Mutating a minibinder against a DUF4440 domain-containing protein

Our target is a DUF4440 domain-containing protein from Bdelloidea: MSFDIVDKLNREFERGYNNGQVKEAVTTYASDGRLFANDKQVYEGLSQIEKYYTNARAAGNPKVELRTGQVIPCGSDYLVEISQYKINTDGGNYVVVWKKDGGQWKKIIDIFN

Our starting binder is: MLEELEKMKEKVLEAIEEKLDKETAKKLKKAVRGFFAVLSEVLKEAIKTGQDAQLVKDENMKALYGKLDMFFGGKSLQ

The two are predicted to dock like this:
Amino acid sequence: MSFDIVDKLNREFERGYNNGQVKEAVTTYASDGRLFANDKQVYEGLSQIEKYYTNARAAGNPKVELRTGQVIPCGSDYLVEISQYKINTDGGNYVVVWKKDGGQWKKIIDIFN
Amino acid sequence: MLEELEKMKEKVLEAIEEKLDKETAKKLKKAVRGFFAVLSEVLKEAIKTGQDAQLVKDENMKALYGKLDMFFGGKSLQ
């Protein structure tokens, strides 16, 4: 089930991020993944994406909650996720495009604010 | 839908060219083209498998367009 696949991966991101293991959390992204972040900058590739999340933690955001909302299969190799995130008193929507590569689902687009 | 995505891409690229210096605009335009290339591929695959109806529901498209509008800051996305 596509929802369960994405929801499990979101729990993996949460675990890594919330335990201060940003590098582990970032493994849910593809090596050519693009993060369109809330600072209106684009972070391309795992190194840049890891830096973004490391800086986010340093700025006082130690925990994230991802609430998987809707997961739409698009062919055999793509999933479009429309979900919500929350940090303490804030929350918002995000959109992720997942691509299946080598039998693994990885984020190739992540856009949030 | 594919045509609508292309029109939105062109509006975003035009806004970037107008608002930013040449080097910054070049980098961001490359990222935007990559983003829309992915969306176009995703939509084509959804159409092939009959899953496009769920993807193009007004609520899902509003969520996607809203994120694009917020990120690129453009009335060009409205």

All structures and binding effects here are computed predictions, and none is an experimental finding.

We begin with L55H. The binder's Leu55, in helix 3, rests against the target's Ile72 and Val80. Predicted binding is far weaker. The variant cannot be placed on the target with confidence, so we can only infer that polar histidine suits this greasy patch poorly.

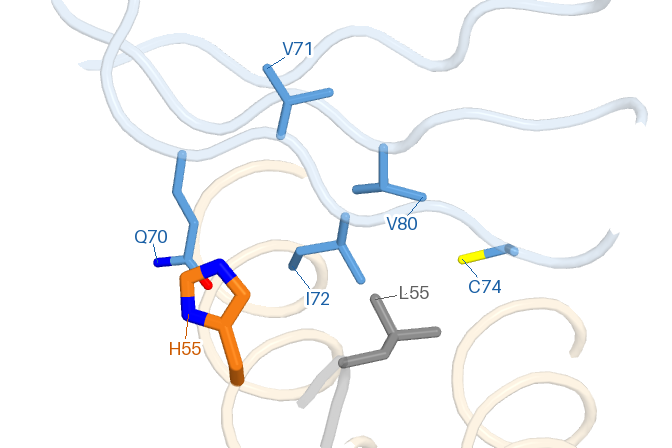
L55H overlaid on the earlier pose, with the old side chain gray, the new one orange and target residues, including Ile72 and Val80, blue. Here and below, any dashes link polar atoms that lie close in one sampled model; the description keeps to bonds found in a majority of the models.

Back on the starting design, we try A31M in helix 2, where alanine touches the target's Phe36 and Val42. It underperforms in silico. Methionine keeps only Val42, and the binder's Thr49 loses its hydrogen bond to the target's Gly75 backbone. Perhaps a long nonpolar chain fits awkwardly here.

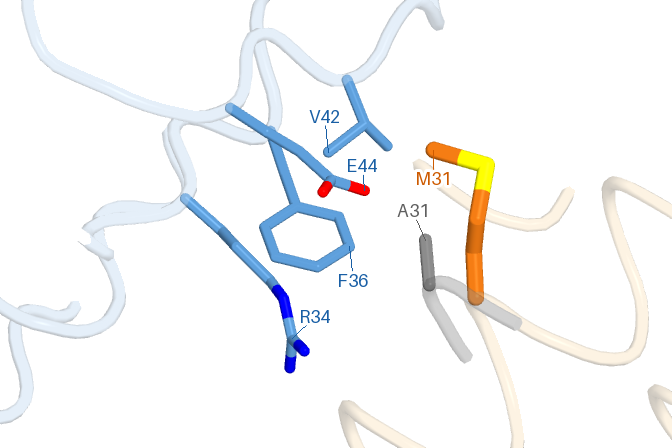
A31M beside target residues Arg34, Phe36, Val42 and Glu44.

What about A31Q, replacing that same alanine with glutamine? Predicted binding is essentially unchanged. Glutamine hydrogen-bonds to the target's Arg34 and Glu44 and keeps Val42 but gives up Phe36, so gains and losses may cancel.

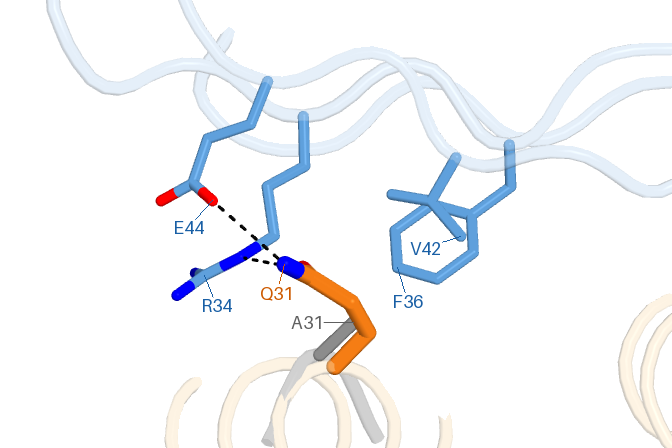
A31Q with the target's Arg34, Phe36, Val42 and Glu44.

Next comes K67Y in helix 3. Lys67 leans on the target's Ile111 and hydrogen-bonds to Asn113 and the Asn93 backbone. The result is a predicted loss. Tyrosine meets the target's Val95 and Ile111 but makes neither hydrogen bond, which is probably a poor trade.

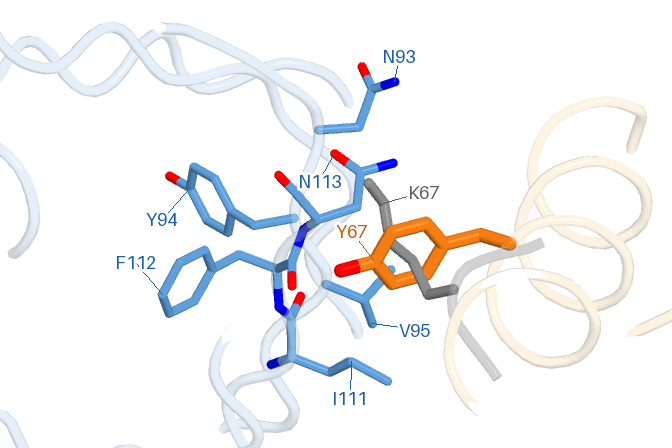
K67Y among target residues Asn93, Val95, Ile111 and Asn113.

E45R reverses a charge in helix 2, where Glu45 lies against the target's Tyr78. This mutation is expected to reduce affinity. No reliable bound arrangement emerges, so blaming arginine's length or positive charge remains a guess.

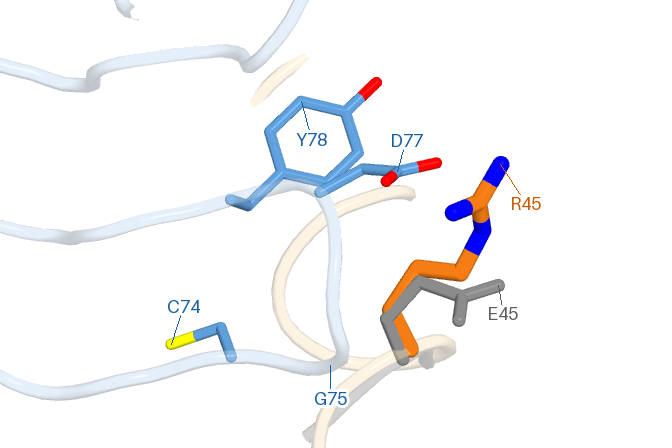
E45R near the target's Cys74, Gly75, Asp77 and Tyr78.

Q51E takes us to the loop between helices 2 and 3. Gln51 touches the target's Pro73 and hydrogen-bonds to its Gly75 backbone. The variant is inferior by the score. Glutamate finds no lasting contact, and the binder's Thr49 loses its bond too. A likely reason is that glutamate cannot donate a hydrogen bond to a backbone carbonyl.

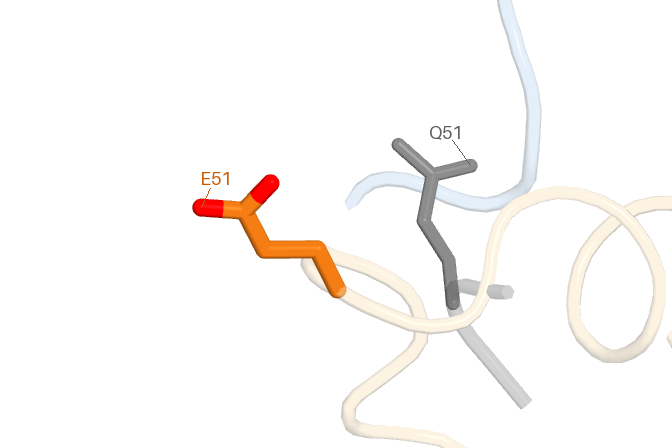
Q51E, with the earlier binder overlaid on the new pose.

With E45T we return to the glutamate beside the target's Tyr78. The prediction hardly moves. Threonine keeps that contact, suggesting that the negative charge is dispensable.

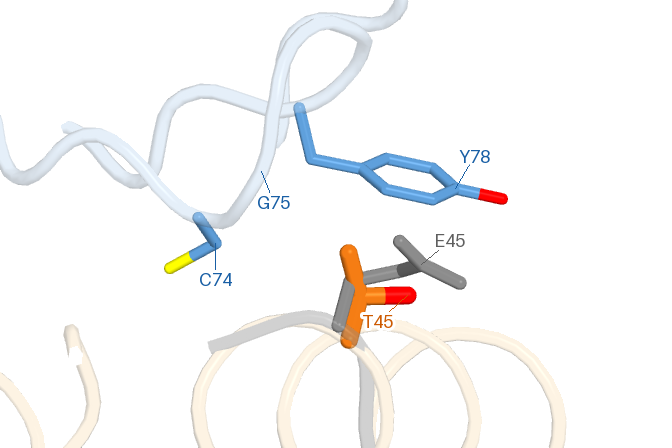
E45T with target residues Cys74, Gly75 and Tyr78.

F71W enlarges a ring in helix 3 that sits among the target's Phe36, Lys40, Gln41, Val42 and Ile111. By the score, it is a tie. Tryptophan keeps those neighbours and hydrogen-bonds to the target's backbone at Phe36 and Ala37, while the binder's Met70 leaves the target's Asn113. The contacts do not clearly explain why the new bonds bring no advantage.

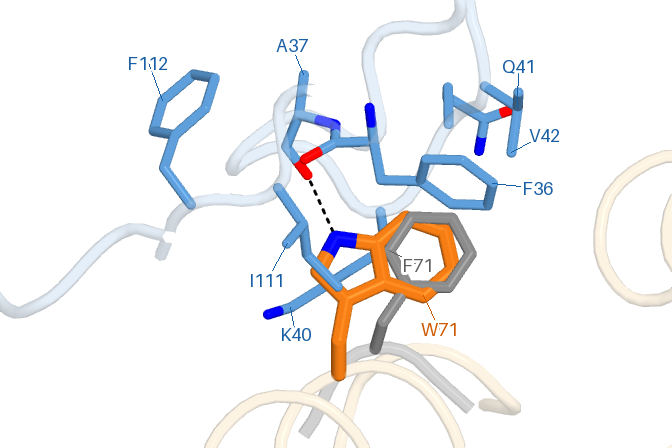
F71W among the target's Phe36, Ala37, Lys40, Gln41, Val42 and Ile111.

Still on the starting design, we try A31H at the alanine touching the target's Phe36 and Val42. Predicted binding is stronger, and this becomes the best design so far. Histidine keeps both contacts, reaches the target's Glu44 and hydrogen-bonds to its Arg34. It plausibly succeeds by adding polar partners while retaining Phe36, which methionine and glutamine both lose.

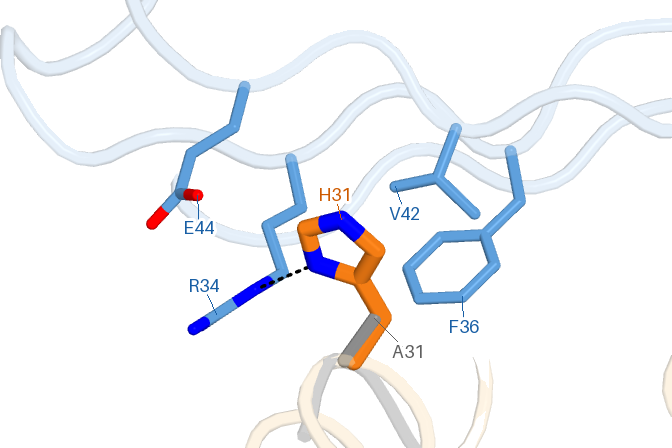
A31H beside target residues Arg34, Phe36, Val42 and Glu44.

On top of His31 we add N60A in helix 3. Asn60 hydrogen-bonds to the target's Gln70 and touches its Ile82. We get a large predicted gain, so the best design so far now carries both mutations. Alanine merely grazes the target's Val95, but the whole binder shifts. Its Lys30 forms a salt bridge with the target's Glu44, and its Glu45 and Val56 reach the target's Cys74 and Ile72, respectively. Some contacts go, including the hydrogen bond from the binder's Gln51. Removing asparagine may let the helices settle into a better overall fit.

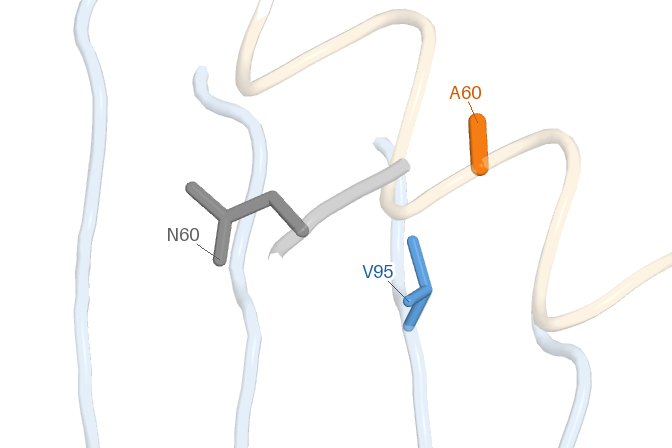
N60A and the target's Val95, with the earlier binder overlaid on the new pose.

From this double mutant, A46V enlarges a helix 2 residue that touches the target's Cys74. Predicted binding is weaker. Valine keeps that contact and the binder's Lys67 gains a salt bridge to the target's Asp39, but the binder's Thr49 and Gln51 lose their links to the target's Gly75 and Pro73. The extra bulk may lever this end of the helix away.

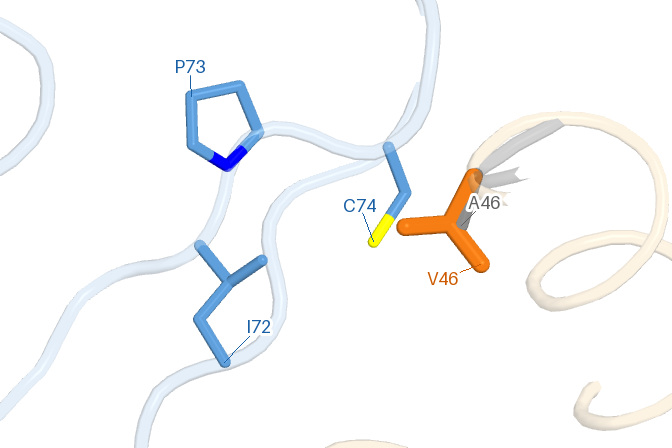
A46V next to the target's Ile72, Pro73 and Cys74.

E59K flips the charge of Glu59, which now lies along the target's Ile82 from helix 3. We see no appreciable change in silico. Lysine touches the same isoleucine, presumably through the hydrocarbon stretch that both side chains offer.

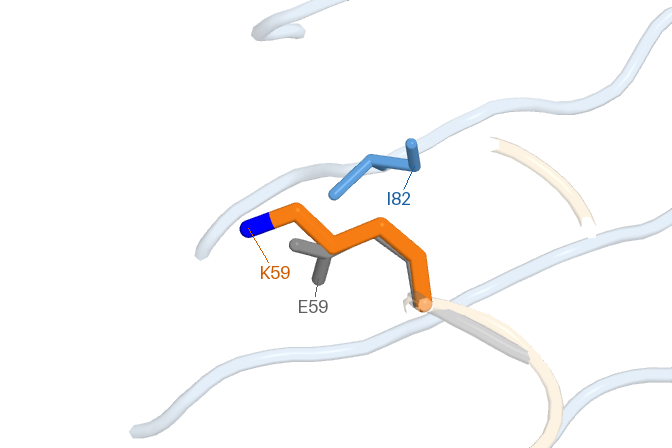
E59K alongside the target's Ile82.

In the next round, V56M lengthens a helix 3 side chain nestled against the target's Ile72 and Val80. It underperforms in silico. Methionine keeps both and reaches the target's Cys74, but the binder's Glu45, Ala46 and Thr49 lose their links to the target's Tyr78, Cys74 and Gly75, respectively. It may be crowding helix 2 out of place.

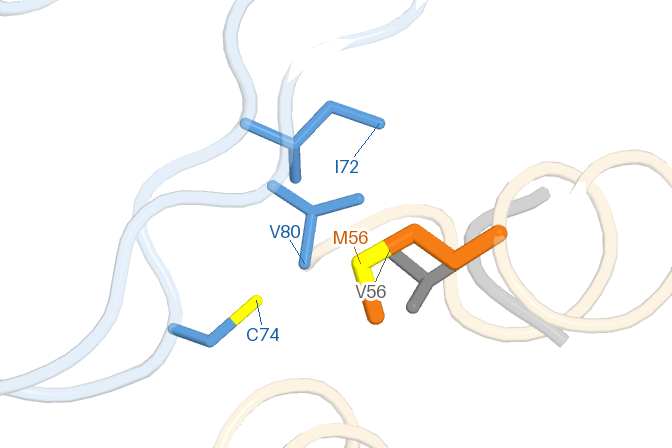
V56M with target residues Ile72, Cys74 and Val80.

Now consider A63L in helix 3. Ala63 touches the target's Val95 and Ile111, and its backbone hydrogen-bonds to the target's Asn113. Expected affinity stays about level. Leucine spreads onto the target's Asn93 and Tyr94 as well, but losses elsewhere, including the bond from the binder's Thr49, may offset this.

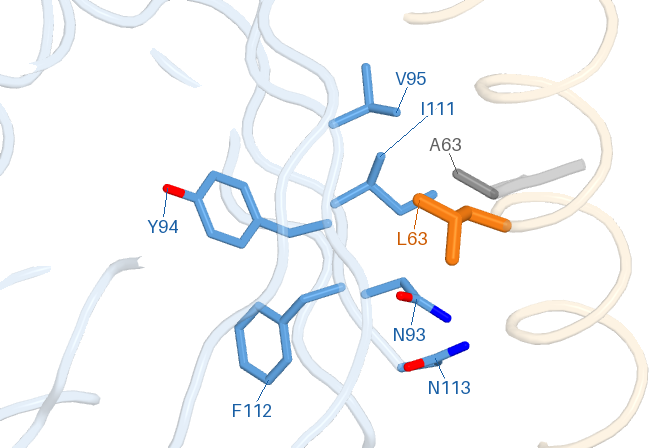
A63L among the target's Asn93, Tyr94, Val95, Ile111 and Asn113.

L55F revisits Leu55, which now rests on the target's Ile72 and Ile82. The two designs are comparable by the score. Phenylalanine keeps both contacts and adds the target's Gln70. Recalling histidine, though it was tried before the binder shifted, we can infer that hydrophobicity matters more here than exact shape.

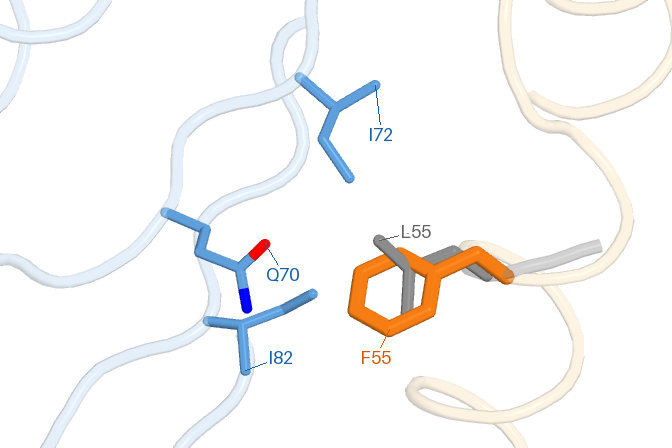
L55F beside target residues Gln70, Ile72 and Ile82.

T49N changes the helix 2 threonine that hydrogen-bonds to the target's Gly75 backbone. Predicted binding is much the same. Asparagine only brushes that glycine, but the binder's Gln51 now bonds to it, which probably compensates.

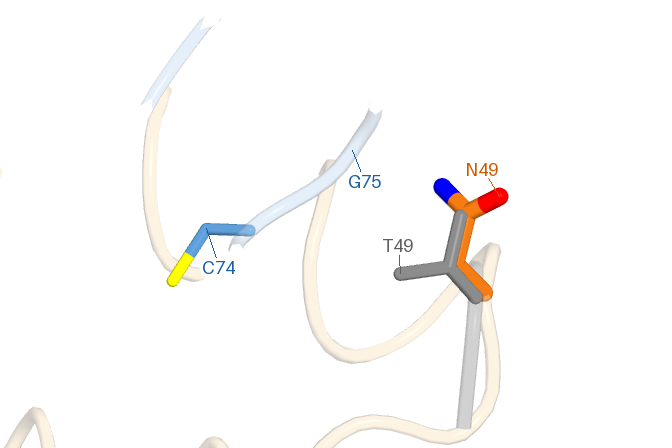
T49N near the target's Cys74 and Gly75.

E41D shortens Glu41, a helix 2 residue lying against the target's Tyr78. The mutation is about neutral in silico. Aspartate still reaches the ring, so the extra length seems unnecessary.

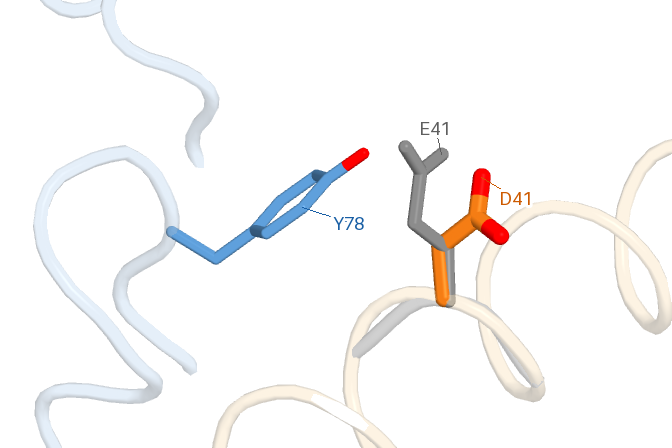
E41D with the target's Tyr78.

The best design overall is A31H+N60A, far superior to the start by the score and with a confidently predicted interface: MLEELEKMKEKVLEAIEEKLDKETAKKLKKHVRGFFAVLSEVLKEAIKTGQDAQLVKDEAMKALYGKLDMFFGGKSLQ

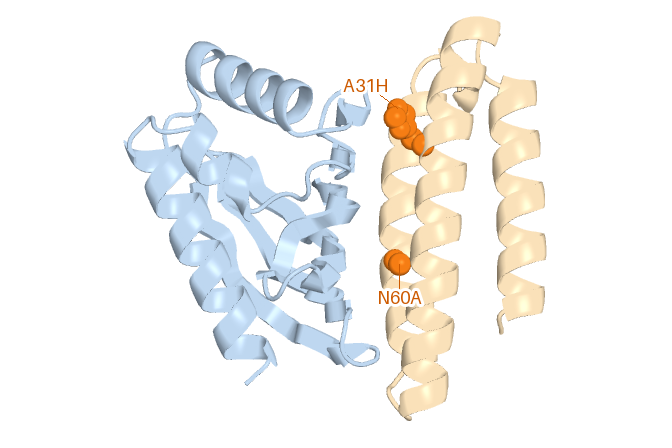
The final complex, with the target pale blue, the binder pale orange and the A31H+N60A side chains as orange spheres.

So what does this target want? The predictions favor two helices laying nonpolar side chains across its strands. From helix 2, Phe35 and Val38 cover the target's Val97, Ile108, Ile109 and Ile111, while the binder's Val42 and Ala46 meet the target's Cys74. From helix 3, Leu55 and Val56 cover the target's Ile72, Val80 and Ile82, with phenylalanine also acceptable at 55. The binder's Met70 and Phe71 lie on the target's loop around Lys40.

Around that core, the predictions favor histidine at binder position 31, touching the target's Phe36 while bonding to its Arg34, and small alanine at binder position 60. They also favor keeping the binder's Lys67 for its hydrogen bonds, and a donor at 49 or 51 for the target's Gly75 backbone. Binder positions 41, 59, 63 and 71 each tolerate the alternative tried.

In the binder, the predictions argue against histidine at 55 above all, and also against methionine at 31, arginine at 45, glutamate at 51, tyrosine at 67 and added bulk at 46 or 56. An extra local contact is no promise of a predicted gain, so judge each side chain by how the whole binder sits afterwards.